# A minibinder for a Hymenobacter VapC45 PIN like domain-containing protein

The binder covers a surface of this Hymenobacter protein where hydrophobic side chains on strands lie beside helices carrying charged residues.

Target sequence: MSLEPQPDPVFFLDRTVATPRVQAALREQQTAFVSHADLFRPETPDTEWLPAVAARGLCVLTQERRIRYNPLEQQALLASGAGTFIIVAKGLTSAELAACVVRALPRLHRFASRTPRPFLAKVYVDGSVQLLSSPS

Starting binder, 68 residues: QDEAVWRILDLLLAARRQGEPGERELERFVRRFGRRDPEVRRLAARAVDRFGIKSERFRRLVRRFARQ

Backbone model:
Amino acid sequence: MSLEPQPDPVFFLDRTVATPRVQAALREQQTAFVSHADLFRPETPDTEWLPAVAARGLCVLTQERRIRYNPLEQQALLASGAGTFIIVAKGLTSAELAACVVRALPRLHRFASRTPRPFLAKVYVDGSVQLLSSPS
Amino acid sequence: QDEAVWRILDLLLAARRQGEPGERELERFVRRFGRRDPEVRRLAARAVDRFGIKSERFRRLVRRFARQ
Repeated sequence: MSLEPQPDPVFFLDRTVATPRVQAALREQQTAFVSHADLFRPETPDTEWLPAVAARGLCVLTQERRIRYNPLEQQALLASGAGTFIIVAKGLTSAELAACVVRALPRLHRFASRTPRPFLAKVYVDGSVQLLSSPS
Repeated sequence: QDEAVWRILDLLLAARRQGEPGERELERFVRRFGRRDPEVRRLAARAVDRFGIKSERFRRLVRRFARQ
């Protein structure tokens, strides 16, 4: 599988995924993360926090599914330099969201280790990961 | 956001890459600024919880601030 061990990425949880259940699940999995609330005021806009997060190599985890259909938002995310994972499953309870994240973790780690930033990738309910966009 | 928040994050990331030398620098920073800055204390405590910092000296430092 991986030919060389690399440090796993540190995830940045935006406000759509930083629920108590997701945070508890990541702690249980010993997965390093920070949340929007750890670093920013609640009203801090994406235009401010995204470049700071990207500059530090954090991988963004979000449930903003609308990004799939908005080319300007996709371009802004890529221009920030960030690697971003978008959970695209609909109608998940908080527990189902946490389970989805846990199911995905091995694939998130592999994808992040193998894919140059910036990138946008989709995360499906079964935990599979698919590239959505990257620079041409 | 203030410089202390970003400094802690950068030190945590360095500790993850470097191990003990990075953890030493994180501890030095938190010891110096944690007494005066509640944000530094708060972030250090969250970092222990979320980054798995192994240094017992650092963990004891964070616990000491929490008891006040």

Binder helix 1 lies across target L39 and R56, while helix 3 meets target F33 and D38. All structures and effects come from a model's predictions and a comparison of its interface scores, not from measurement. Each step makes swaps in the parent sequence, the best binder so far, which changes only when a variant surpasses it.

1. What does L9E+R46K+F51A do, given that L9 touches target L39 and R56, R46 pairs with target D38, and F51 rests on target V10, A32 and V34? Predicted affinity decreases sharply. The model cannot place the binder reliably, perhaps because a hydrophobic interface gains a charge and loses a ring.

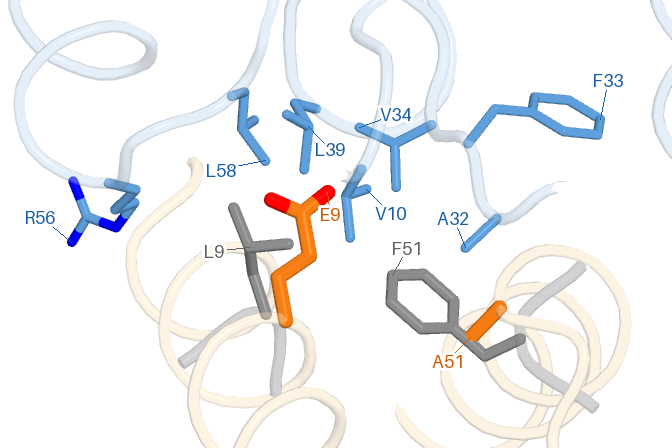
F51A and L9E laid onto the parent's pose near target V10, V34 and L39, with old side chains gray, new ones orange and target residues blue. Only one of the repeated predictions is pictured each time, with dashes for its possible hydrogen bonds; the text follows the consensus of the predictions, so the two can differ.

2. W6 lies against target L39, F40, A52 and R56, and D10 forms a salt bridge with that arginine. How does W6L+D10Y fare? It is far inferior by the score. No dependable pose emerges, and losing the charge pair is a plausible cause.

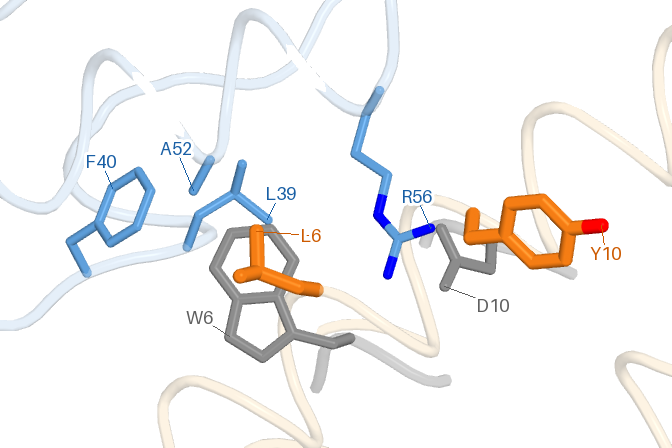
W6L and D10Y beside target L39, F40, A52 and R56.

3. L13 contacts target V10, R56 and L58, R16 hydrogen-bonds to the target D8 backbone, and R42 grazes target D38. What follows from L13P+R16A+R42D? Predicted binding is greatly reduced, and the pose is uncertain. Proline may distort helix 1, while alanine cannot supply the hydrogen bond.

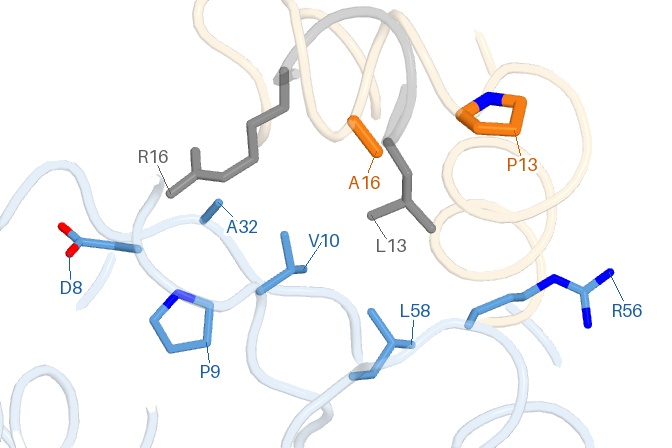
R16A and L13P laid onto the parent's pose near target D8, V10 and L58.

4. What about V5M+R50V+F51V, where V5 touches target L39, R50 engages target Q23, F33 and D38, and F51 covers the hydrophobic patch around target V10? These swaps are predicted to destabilize the complex. M5 meets target D38, V50 touches target A32 and F33, and V51 only brushes A32. The valines seem too short to replace the polar bonds and the ring.

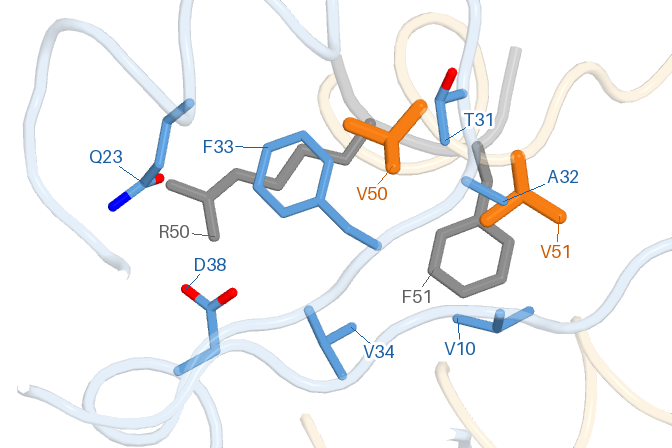
R50V and F51V near target V10, A32, F33 and D38.

5. V5 sits on target L39, R46 pairs with target D38, and F51 fills the patch. How does V5E+R46E+F51W compare? Predicted affinity decreases. E46 pairs with target R27 instead, W51 misses target V34, and E5 lies close to target D38, where like charges probably repel.

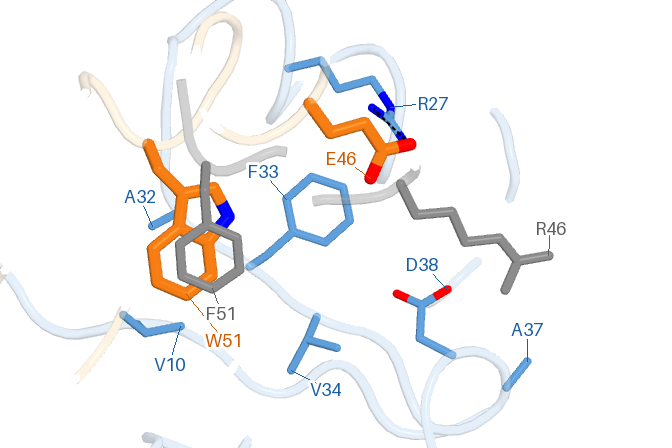
F51W and R46E near target V10, R27, V34 and D38.

6. W6 spans target L39, F40, A52 and R56, R16 holds target D8 and V10, and D49 pairs with target R27. What does W6L+R16L+D49R bring? The variant is inferior by the score. L6 keeps only target R56, L16 and R49 find no lasting partner, and the binder shifts, drawing F51 off target V10 and A32. The lost polar contacts may have helped position it.

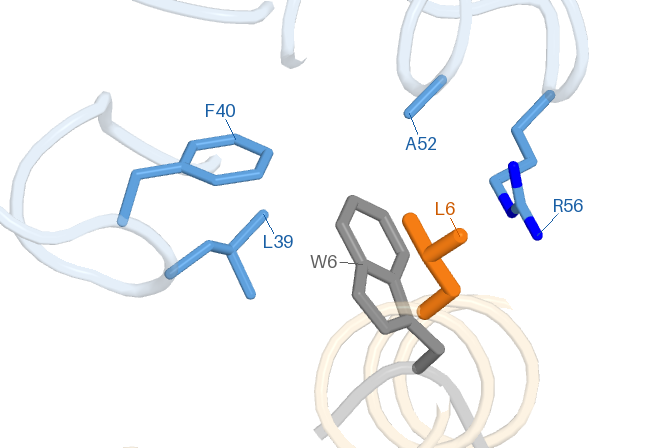
W6L beside target L39, F40, A52 and R56.

7. I8 has no regular target contact, D10 pairs with target R56, and R50 engages target Q23, F33 and D38. What is the effect of I8L+D10E+R50Q? Predicted binding is greatly improved, and this becomes the parent sequence. L8 stays off the target, E10 keeps the salt bridge, and Q50 hydrogen-bonds to target D38 and the F33 backbone, though D49 loses target R27. Glutamate's longer reach may suit the bridge, but no swap is tested alone.

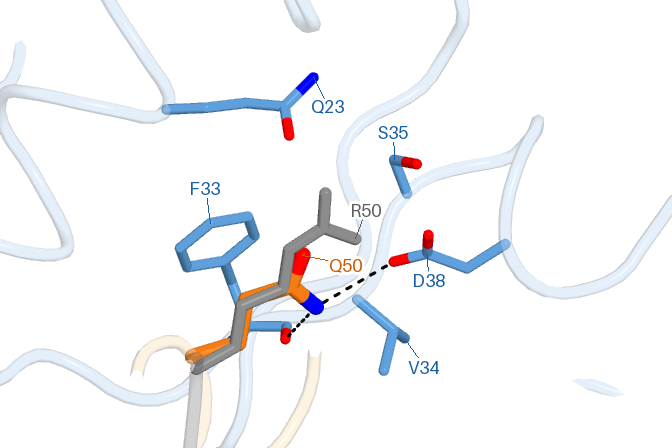
R50Q near target Q23, F33 and D38.

8. With W6 against target L39, F40, A52 and R56, and Q50 bonded to target F33 and D38, how does W6L+Q50R fare? Predicted affinity increases, and both swaps enter the parent sequence. L6 touches target F40 and R56, R50 regains its bond to target Q23 and bridge to D38, and V5 and L9 pick up target L39 and V34, respectively. The restored charge pair, a closer fit of helix 1, or both could be responsible.

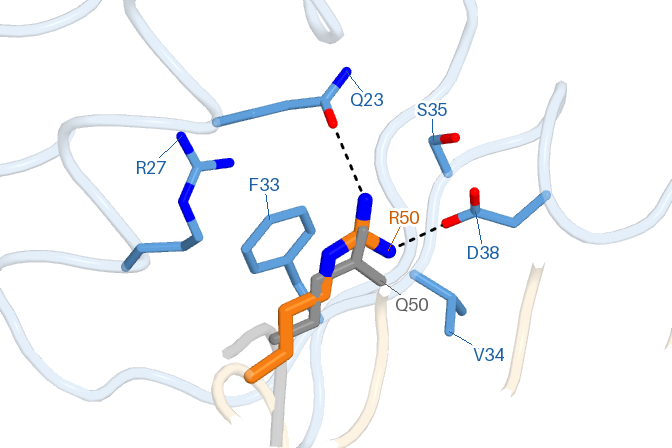
Q50R near target Q23, R27, F33 and D38.

9. L43 leans on target D38, and R50 reaches target Q23, R27, F33 and D38. What does L43R+R50K do? It is predicted to destabilize the complex severely. R43 bonds to the target D38 backbone and K50 keeps most of arginine's partners, so local contacts explain little. It may matter that L9 loses target V34 and F51 loses target A32.

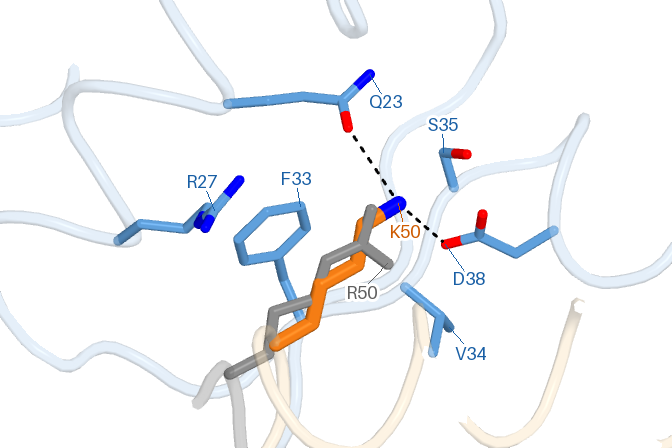
R50K near target Q23, R27, F33 and D38.

10. What happens with L13P+R16L, where L13 nestles against target V10 and L58, and R16 touches target D8, V10 and A32? Predicted affinity decreases steeply, with no reliable pose. Proline lacks the amide hydrogen that a helix needs, and leucine's side chain cannot hydrogen-bond, so either might contribute.

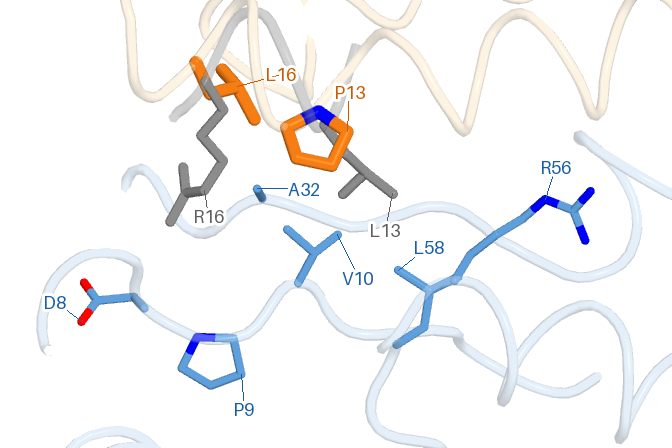
R16L and L13P laid onto the parent's pose near target D8, V10 and L58.

11. E10 and R50 form salt bridges with target R56 and D38, respectively. How does E10W+R50W compare? It is far inferior by the score, and its placement is unresolved. Bulky neutral rings are probably poor partners for these charged sites.

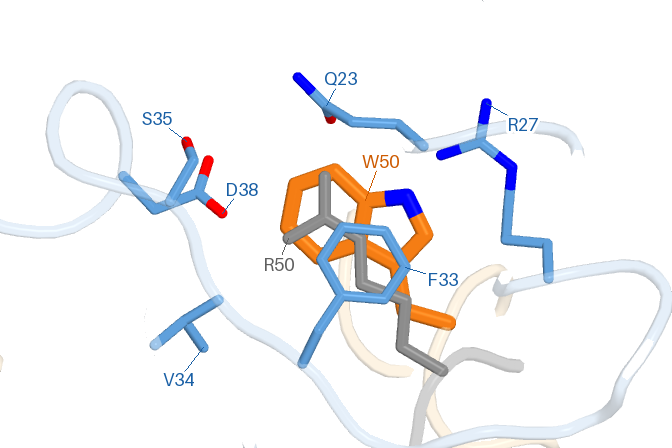
R50W near target Q23, F33 and D38.

12. Q1 skims target R41, E10 pairs with target R56, and F51 covers target V10, A32 and V34. What comes of Q1E+E10D+F51Q? Predicted binding is strongly reduced. E1 has no lasting contact, D10 retains the bridge, and Q51 bonds to the target F33 backbone. That bond seems a poor trade for hydrophobic packing, and the shorter acid may also cost something.

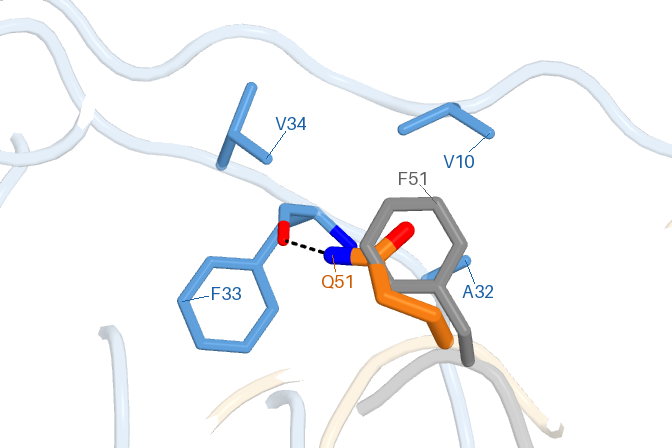
F51Q beside target V10, A32, F33 and V34.

13. L13, R16 and F51 all converge on target V10. What does L13M+R16L+F51N do? Predicted affinity decreases greatly. The model settles on no clear arrangement, possibly because small, polar asparagine breaks up this cluster as the bond to target D8 is removed.

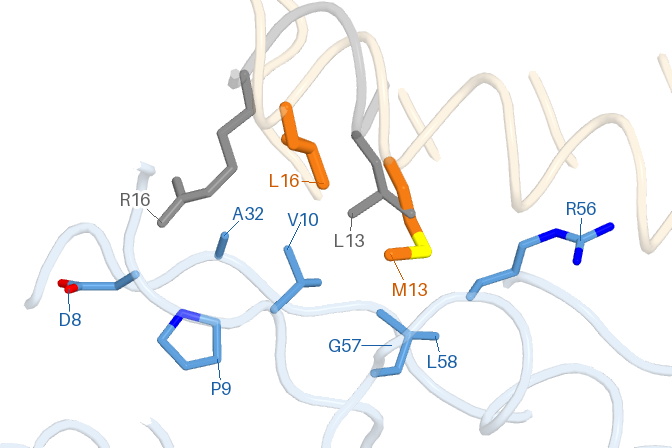
L13M and R16L near target D8, V10 and L58.

14. L6 touches target F40 and R56, R50 bonds to target Q23 and D38, and F51 fills the patch. How does L6M+R50M+F51A fare? By the score it is much inferior. M6 adds target L39, but M50 holds only target F33, and A51 scarcely reaches target A32. The lost polar bonds and uncovered patch likely outweigh the added contact.

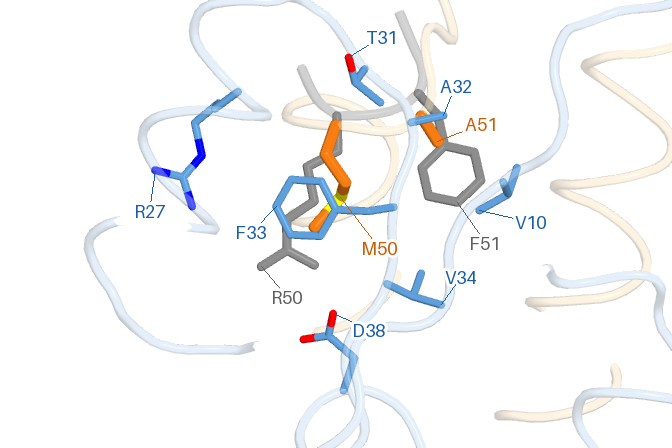
R50M and F51A near target V10, A32, F33 and D38.

15. What of L6W+E10D+E25A, where L6 and E10 both lie against target R56 and E25, on helix 2, has no regular target contact? The swaps are predicted to destabilize the complex greatly. W6 adds target L39, D10 keeps the bridge but not the packing, and A25 stays off the target. V5 and L9 lose target L39 and V34, respectively, suggesting that helix 1 sits less well.

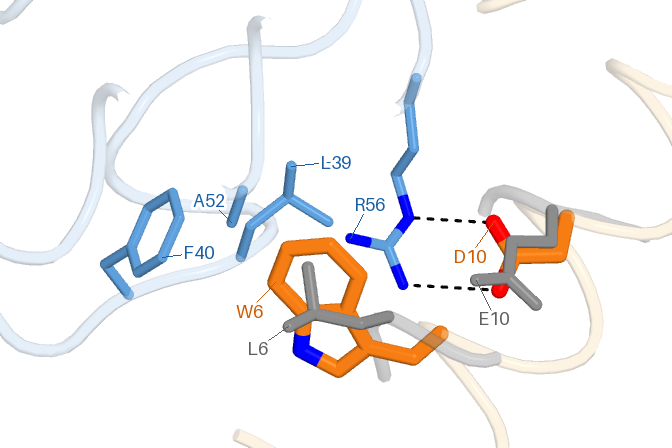
L6W and E10D beside target L39, F40 and R56.

16. D2 has no steady partner, L9 touches target V34, L39 and R56, and R17 rests on target P7. What results from D2I+L9E+R17Y? Predicted binding is sharply reduced, leaving no trustworthy pose. As in step 1, glutamate among hydrophobic neighbors is a likely contributor.

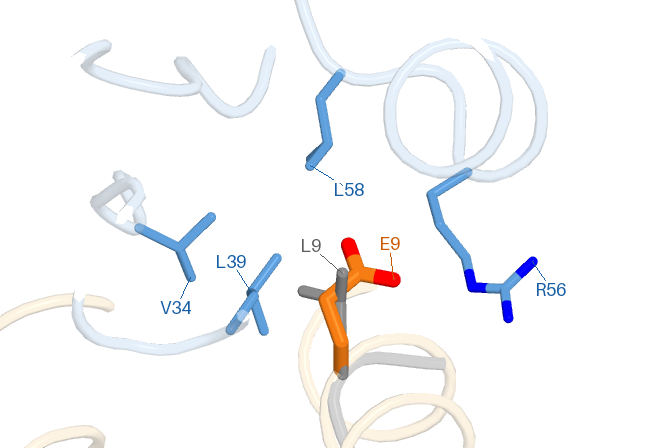
L9E near target V34, L39, R56 and L58.

17. L6 lies on target F40 and R56, and E10 pairs with that arginine. How does L6N+E10R compare? Predicted affinity decreases drastically, and the binder's position is unclear. R10 probably repels target R56, while asparagine offers little hydrophobic surface.

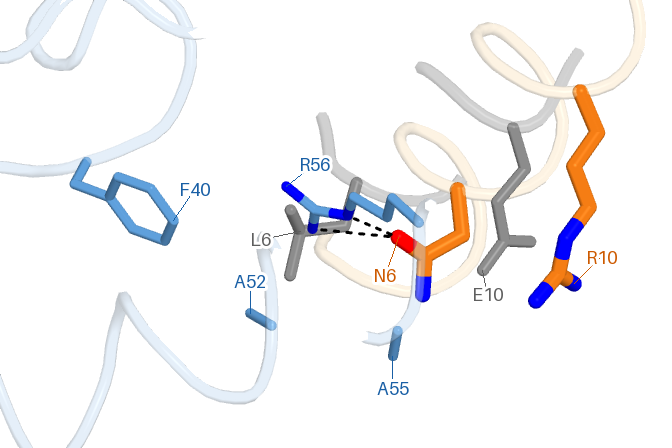
L6N and E10R near target F40, A52 and R56.

The best design overall comes from step 8 and differs from the start by W6L+I8L+D10E. It is far superior to the start by the score, and its interface is predicted with confidence.

Final binder: QDEAVLRLLELLLAARRQGEPGERELERFVRRFGRRDPEVRRLAARAVDRFGIKSERFRRLVRRFARQ

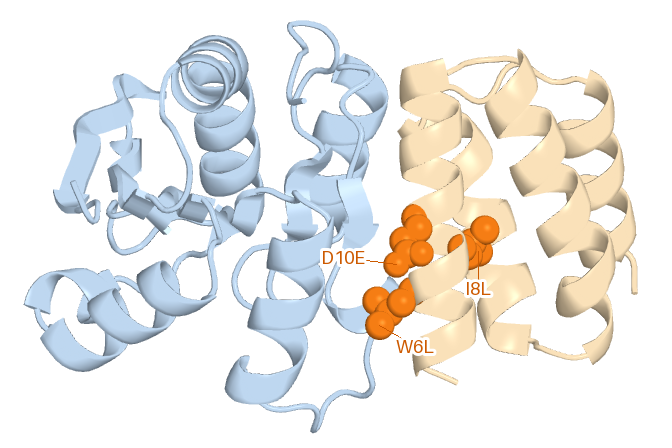
The final complex, with the target pale blue, the binder pale orange and the side chains changed by W6L+I8L+D10E as orange spheres.

The predictions favor a hydrophobic center flanked by complementary charges, although grouped swaps make each preference an inference. On helix 1, they favor leucines at positions 6, 9 and 13, which together cover target V10, V34, L39, F40 and L58. They also favor glutamate at 10 for target R56 and arginine at 16 for the target D8 backbone. On helix 3, they favor phenylalanine at 51 over target V10, A32 and V34, and arginines at 46 and 50 for target D38. They disfavor proline in helix 1, charge at position 9, small or polar side chains at 51, and like charges facing target D38 or R56.